Replacements in a nanobody against a cupin domain-containing protein

The target was a cupin domain-containing protein, with the sequence: MAFYRLFTGPDGQSHMEEYKPPNEMPATGLVFRKHEPGNFIDWHTAPRKQFLVTLEGEVEIGLGDGTVYRLGPGDMMLAEDLDGQGHTTRAVGEIPRVSIAIPVE

Starting nanobody, numbered sequentially like the target: EVQLLESGGGLVQAGDSLRLSCAASGRTLKTYVMGWFRQAPGKEREFVAAILEGGDLPYYADSVKGRFTISRDNAKNTVYLQMNSLKPEDTAIYYCAALRRTIIVKVKDPSEYDYWGQGTQVTVSS

Predicted complex (target, then binder):
């Protein structure tokens, strides 16, 4: 089970680091998502600061420097790369990716 | 085990195009990240291009971006490198490589790649 933070660096590129979330964070919503295997979202930024939790399946996150992360069930990512080149997102594996997005303040 | 065999190299003039092919045997490439690297005499092997197993996300070295295109055909178990607008600086032995999926991969790093072809020579004269 991994916790990551995805953010925009001074080079305009998204970076990923290990992250330890606080015990509590104010949240403004909860969004359930399902994507079939192979679903691909080309370079994009996070629409807002949000936690993303993968519940089933796997997702591939691609960064501009060629580093690629694979997240599975129970992995969490705080997405706050709100500008710059952003990242790519692909549902991978053999079953649909089921996830929740939790916008946070 | 994966065995990789490059083809399509040769001698061309500056401005010409070439298409390299990398055929695999032993296992399907479908689940591998595929990369092209090159090595000029007296230099270290350098990253050229990579394509993720899904086929939708290519990466390129800055020196080839806009001129080279990587693609894959999983039905033929083959990866390609289309090289347009070739320059004398592109002269090198070109290697195909395969990277077995892990949780975190660095597709531009040659030390990440598990299998390598023997290479094919590309020479670009002015």
């Amino acid at each position: 089970m991994a916790f990551y933070r995805l953010f925009t660096g001074p080079d305009g590129q998204s970076h990923m680091e290990e992250y330890k979330p606080p015990n509590e964070m104010p949240a403004t919503g909860l969004v359930f998502r399902k994507h079939e295997p192979g679903n691909f979202i080309d370079w994009h930024t996070a629409p807002r600061k949000q936690f993303l939790v993968t519940l089933e399946g796997e997702v591939e996150i691609g960064l501009g420097d060629g580093t690629v992360y694979r997240l599975g069930p129970g992995d969490m990512m705080l997405a706050e790369d709100l500008d710059g080149q952003g990242h790519t997102t692909r549902a991978v594996g053999e079953i649909p990716r089921v996830s929740i997005a939790i916008p946070v303040e | 085990e994966v065995q990789l065999l490059e083809s399509g190299g040769g001698l061309v003039q500056a401005g010409d195009s070439l298409r390299l092919s990398c055929a695999a045997s032993g296992r399907t490439l479908k689940t591998y990240v595929m990369g092209w690297f090159r090595q000029a005499p007296g230099k270290e092997r350098e990253f050229v291009a990579a394509i993720l197993e899904g086929g939708d996300l290519p990466y390129y070295a800055d020196s080839v971006k806009g001129r080279f295109t990587i693609s894959r055909d999983n039905a033929k178990n083959t990866v390609y490198l289309q090289m347009n607008s070739l320059k004398p600086e592109d002269t090198a032995i070109y290697y195909c490589a395969a990277l077995r999926r892990t949780i975190i991969v660095k597709v531009k790093d040659p030390s990440e790649y598990d299998y390598w072809g023997q290479g094919t020579q590309v020479t670009v004269s002015s």

All structures and binding outcomes here are computed predictions, with no affinity measurements behind them.

1. For the Y59L variant, predicted affinity declined sharply. The binder's Tyr59, in CDR2, had rested against target Trp43 and Gly66 and hydrogen-bonded to the Leu63 backbone. Leucine has neither the ring nor the hydroxyl for those roles, which may explain why the variant could not be placed reliably on the target. The starting design remained the incumbent, the best design so far.

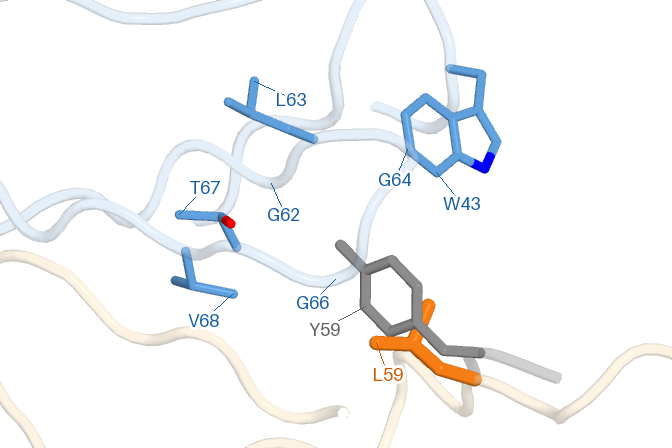
Y59L near target Trp43, Leu63 and Gly66, with the old side chain gray, the new one orange and target residues blue. These views use one predicted model apiece and draw its polar contacts as dashes; the description keeps to bonds found in a majority of the models.

2. Versus the incumbent, the L52H, V107A variant was predicted to be a much weaker binder. The binder's Leu52 had touched target Val68, while Val107 in CDR3 lay against target Gly66 and shared a backbone hydrogen bond with it. No dependable binding geometry emerged. Polar histidine and smaller alanine could each have weakened nonpolar packing, and neither was kept.

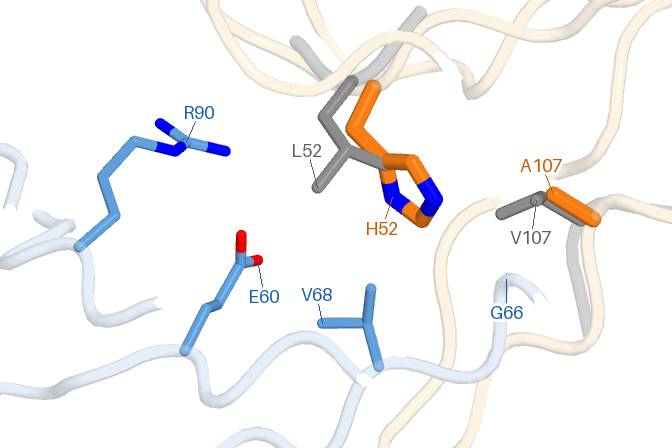
L52H and V107A with target Glu60, Gly66, Val68 and Arg90.

3. D56E with L57F was predicted to reduce affinity greatly, and the pair was dropped. In CDR2, Asp56 had contacted target Phe40 and formed a salt bridge with Arg90, while Leu57 nestled against target Phe40, Trp43 and Thr88. The variant's placement was uncertain. Glutamate preserves the charge, so crowding by the phenyl ring is a plausible cause, though it was not isolated.

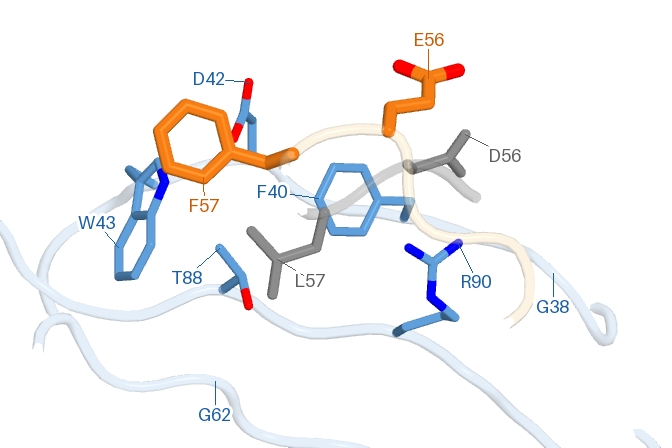
L57F and D56E, with the variant laid onto the earlier design's pose, near target Phe40, Trp43, Thr88 and Arg90.

4. R101M in the binder's CDR3 was expected to raise affinity substantially. Arg101 had put a positive charge close to the target's Arg70. Methionine instead settled against target Glu60, Val68 and Arg70, probably exchanging repulsion for useful packing. Elsewhere, binder Glu53 gained a salt bridge to target Arg90, and binder Val105 lost its packing on Val68. This variant became the incumbent.

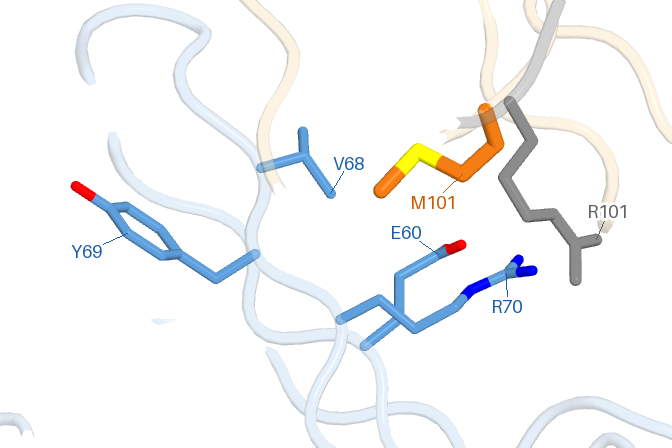
R101M with target Glu60, Val68, Tyr69 and Arg70.

5. For the V33I, D56E variant, modelled affinity improved. Binder position 33, in CDR1, had no lasting target contact with either side chain. Glu56 kept aspartate's contact with target Phe40 and its salt bridge to Arg90, while binder Glu53 lost its own bridge to Arg90. These contacts do not explain the gain, but they make Phe57 the likelier problem in variant 3. Both replacements were carried forward.

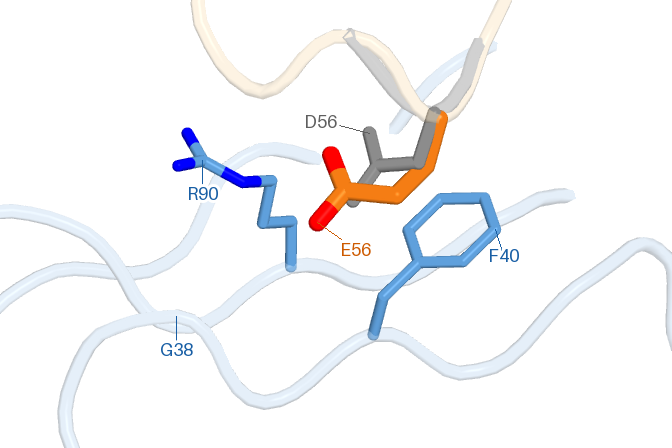
D56E with target Gly38, Phe40 and Arg90.

6. Against the incumbent, the M101Y variant was modelled as a far weaker binder. In the incumbent, Met101 lay across target Val68, Tyr69 and Arg70. Tyrosine hydrogen-bonded to target Glu60 and touched Glu60 and Arg70, but left Val68 and Tyr69. Binder Leu52 and Val105 picked up contacts with Glu60 and Val68, respectively. The rigid ring apparently fitted this surface less well than flexible methionine, which stayed.

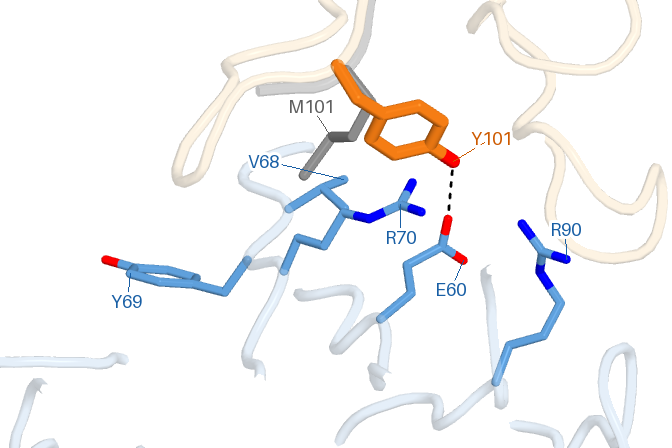
M101Y with target Glu60, Val68, Tyr69 and Arg70.

7. L52N with E53P was predicted to cut affinity severely. The binder's Leu52 had covered target Val68, and its Glu53, although near the like-charged target Glu60, had formed a salt bridge with Arg70. No trustworthy complex was obtained. Asparagine is a poor partner for valine, and proline removes the charge and restricts the CDR2 backbone, so either could have contributed. Both were discarded.

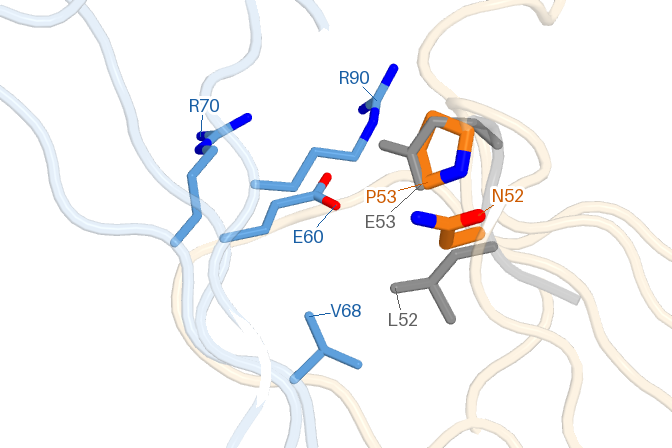
E53P and L52N with target Glu60, Val68, Arg70 and Arg90.

8. T102W and V107H in the binder were expected to lower affinity markedly. Thr102 had only grazed target Arg70, whereas Val107 had both packing and a backbone hydrogen bond with target Gly66. With two bulky rings in CDR3, the variant found no convincing position on the target. Crowding is possible at either site, and the incumbent stood.

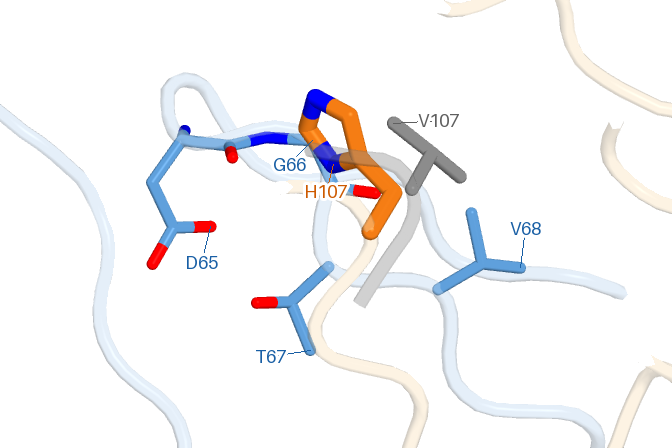
V107H with target Asp65, Gly66, Thr67 and Val68.

9. For the E53M, Y59F variant, computed affinity fell steeply. The binder's Met53 escaped the repulsion from target Glu60, which it merely brushed, but gave up the salt bridge to Arg70. Phe59 retained the ring contacts with target Trp43 and Gly66 but, lacking a hydroxyl, lost the hydrogen bond to the Leu63 backbone. Either missing polar interaction may have mattered, and neither replacement was retained.

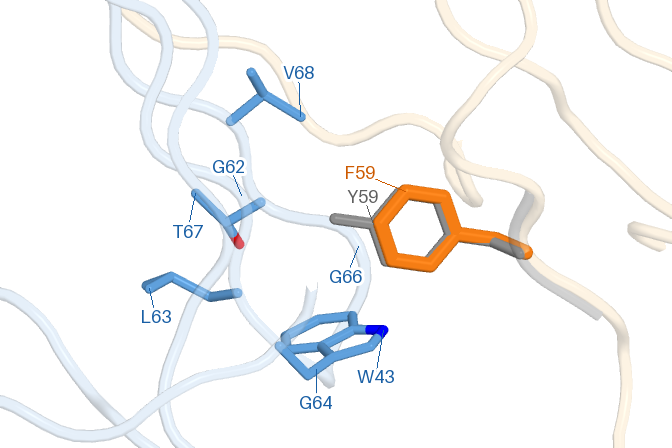
Y59F with target Trp43, Leu63 and Gly66.

10. Compared with the incumbent, the E53R, Y59W, V105R variant was predicted to bind much more weakly. Binder Arg53 bridged to target Glu60 and touched Val92, but sat near the positive Arg70 and Arg90. Binder Trp59 kept the bond to Leu63 and contacted Gly64, Gly66 and Val68, but not Trp43. Arg105 preserved the backbone bond to target Val68. Charge repulsion and the lost aromatic contact are both plausible causes, and all three replacements were rejected.

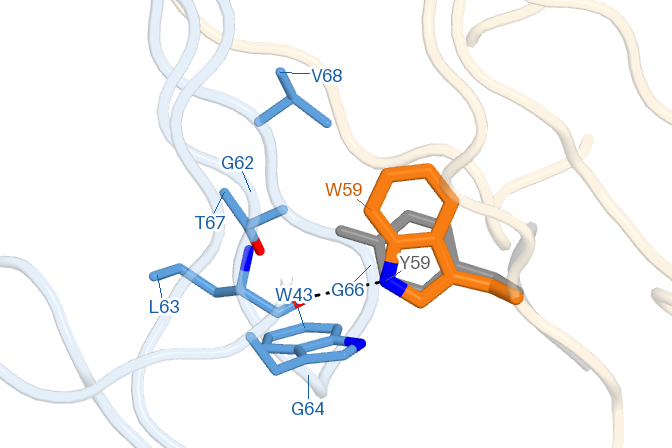
Y59W with target Trp43, Leu63, Gly64, Gly66 and Val68.

11. K30S, L57V and I103P together were predicted to enhance affinity. Binder position 30, in CDR1, had no persistent target contact before or after. The smaller Val57 kept target Phe40 and Thr88 but released Trp43. Pro103 maintained the backbone hydrogen bond to target Arg70 and may have stiffened CDR3 in a suitable shape. Binder Tyr59 gained contact with Gly64 and Val105 regained Val68, while Lys108 lost Asp65. No single replacement could be credited, and all three entered the incumbent.

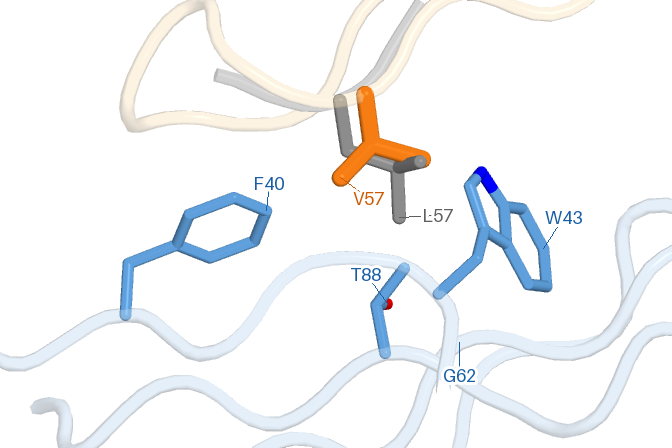
L57V with target Phe40, Trp43, Gly62 and Thr88.

12. P103I with I104T in the binder was expected to lower affinity. The restored Ile103 still made the backbone bond to target Arg70, and Thr104 touched target Tyr69 as isoleucine had. With the same partners engaged, the decline might reflect a looser loop or a smaller, more polar side chain against the tyrosine ring. The incumbent was unchanged.

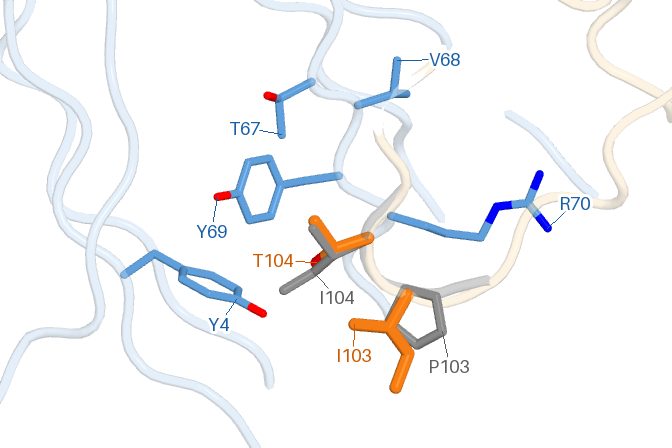
I104T and P103I with target Val68, Tyr69 and Arg70.

13. For the M101R variant, predicted affinity declined. The returning arginine formed a salt bridge with target Glu60 and lay against Glu60 and Arg70, but lost methionine's contacts with Val68 and Tyr69 and again put like charges together. Binder Leu52 gained contact with Glu60, and binder Glu53 bridged to Arg90. Those additions apparently did not offset the repulsion and lost packing, so Met101 stayed.

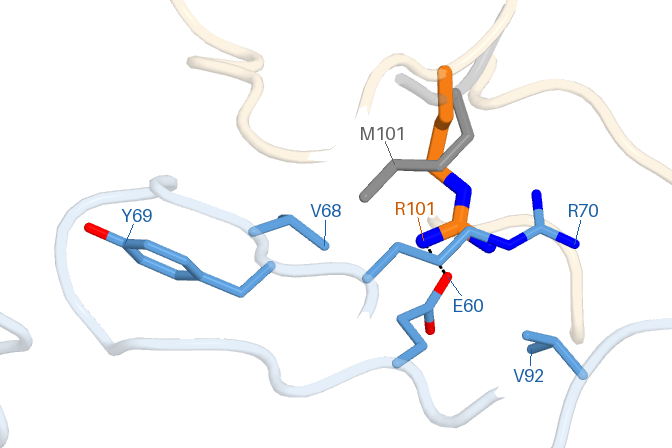
M101R with target Glu60, Val68, Tyr69 and Arg70.

14. Versus the incumbent, the E56D, M101Q, I104E variant was computed to be a considerably weaker binder. Binder Asp56 kept the Phe40 contact and Arg90 salt bridge, and also packed against that arginine. Gln101 touched only target Arg70, leaving Val68 and Tyr69. Glu104 contacted target Thr67 as well as Tyr69, and binder Leu52 reached Glu60. Making two nonpolar CDR3 side chains polar probably hurt, though the effects were not separated. None was adopted.

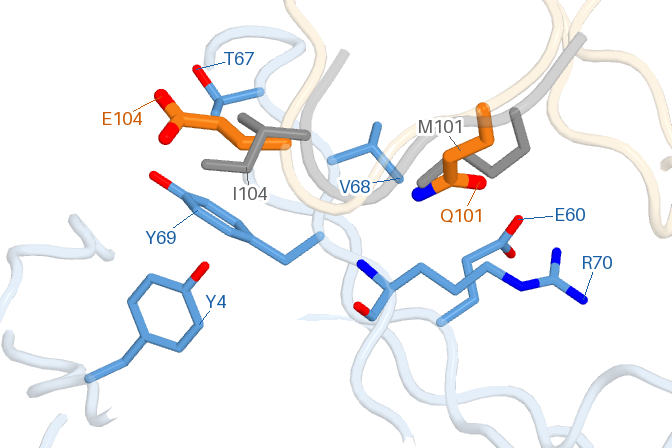
M101Q and I104E with target Thr67, Val68, Tyr69 and Arg70.

15. I104V, compared with the incumbent, was predicted to roughly preserve affinity. Valine, one carbon smaller but still branched and nonpolar, continued to rest on target Tyr69. Binder Tyr59 lost contact with Trp43 and binder Val105 its packing on Val68 without evident cost, suggesting that neither contact was essential here. With no clear gain, Ile104 was retained.

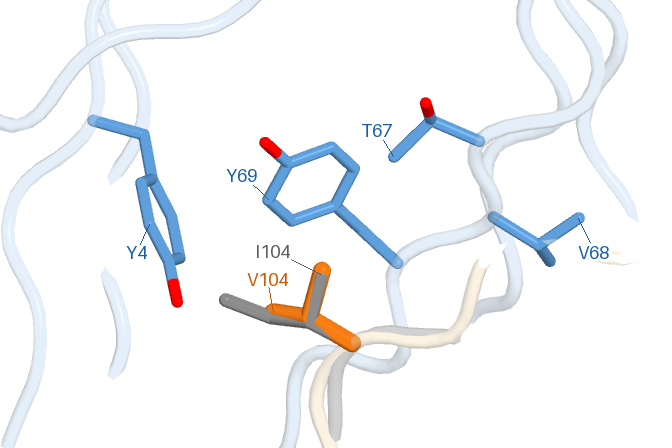
I104V with target Tyr4, Thr67, Val68 and Tyr69.

16. E56S and M101R in the binder were expected to lower affinity greatly. Ser56 made only a hydrogen bond to target Arg90, losing the salt bridge and the Phe40 contact. Arg101 again traded Val68 and Tyr69 for a bridge to Glu60 beside the like-charged Arg70. Among other shifts, binder Val57 left Thr88 and Tyr59 moved from Gly64 to Val68. The drop exceeded that for M101R alone, suggesting that the acidic side chain at 56 mattered. The incumbent remained.

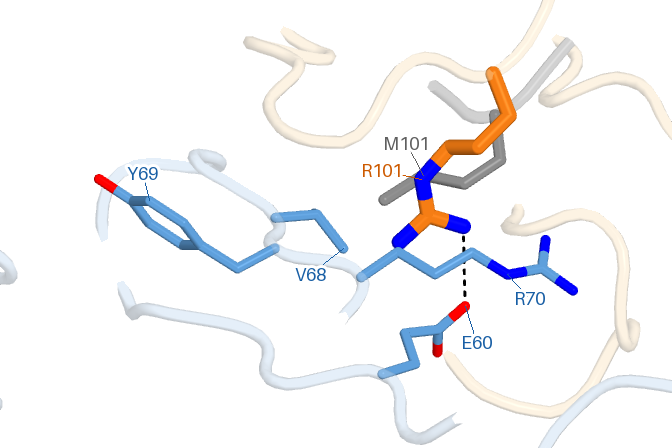
M101R with target Glu60, Val68, Tyr69 and Arg70.

The best design overall was variant 11, carrying K30S, V33I, D56E, L57V, R101M and I103P. It had a confidently modelled interface and was predicted to bind far better than the starting nanobody.

Final sequence: EVQLLESGGGLVQAGDSLRLSCAASGRTLSTYIMGWFRQAPGKEREFVAAILEGGEVPYYADSVKGRFTISRDNAKNTVYLQMNSLKPEDTAIYYCAALRMTPIVKVKDPSEYDYWGQGTQVTVSS

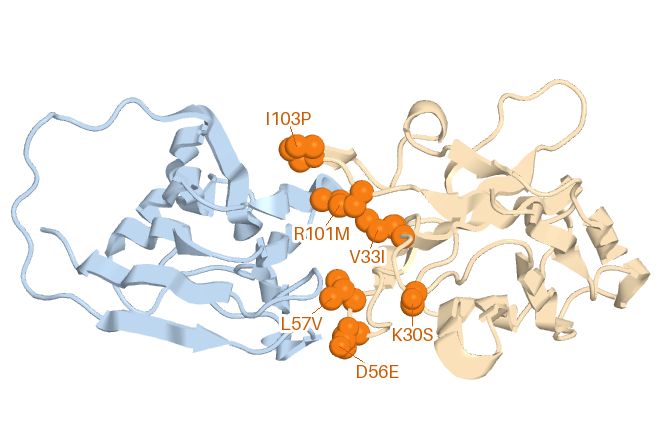
The whole final complex, with the target pale blue, the binder pale orange and side chains that differ from the start as orange spheres.

Against this target, the predictions favor a CDR3 that runs alongside the stretch from Gly66 to Arg70, held by backbone hydrogen bonds from binder positions 103, 105 and 107. Proline at 103 and valines at 105 and 107 suited that arrangement. The clearest preference was for flexible, nonpolar methionine at binder position 101, across target Val68, Tyr69 and Arg70. Position 104 accepted isoleucine or valine against target Tyr69.

In CDR2, the predictions favor an acidic residue at 56 facing target Arg90, a modest aliphatic residue at 57 beside Phe40 and Thr88, and tyrosine at 59, offering both a ring and a hydrogen bond to the Leu63 backbone. Leu52, against target Val68, and Glu53 are best left in place, although they were only changed alongside other residues.

The predictions argue against arginine or tyrosine at binder position 101, even when they add a bond to target Glu60, and against leucine at 59. With less certainty, since these came in combinations, they also disfavor polar residues at 52 and 104, glutamine at 101, arginine at 53, serine at 56, and bulky rings at 57, 102 and 107.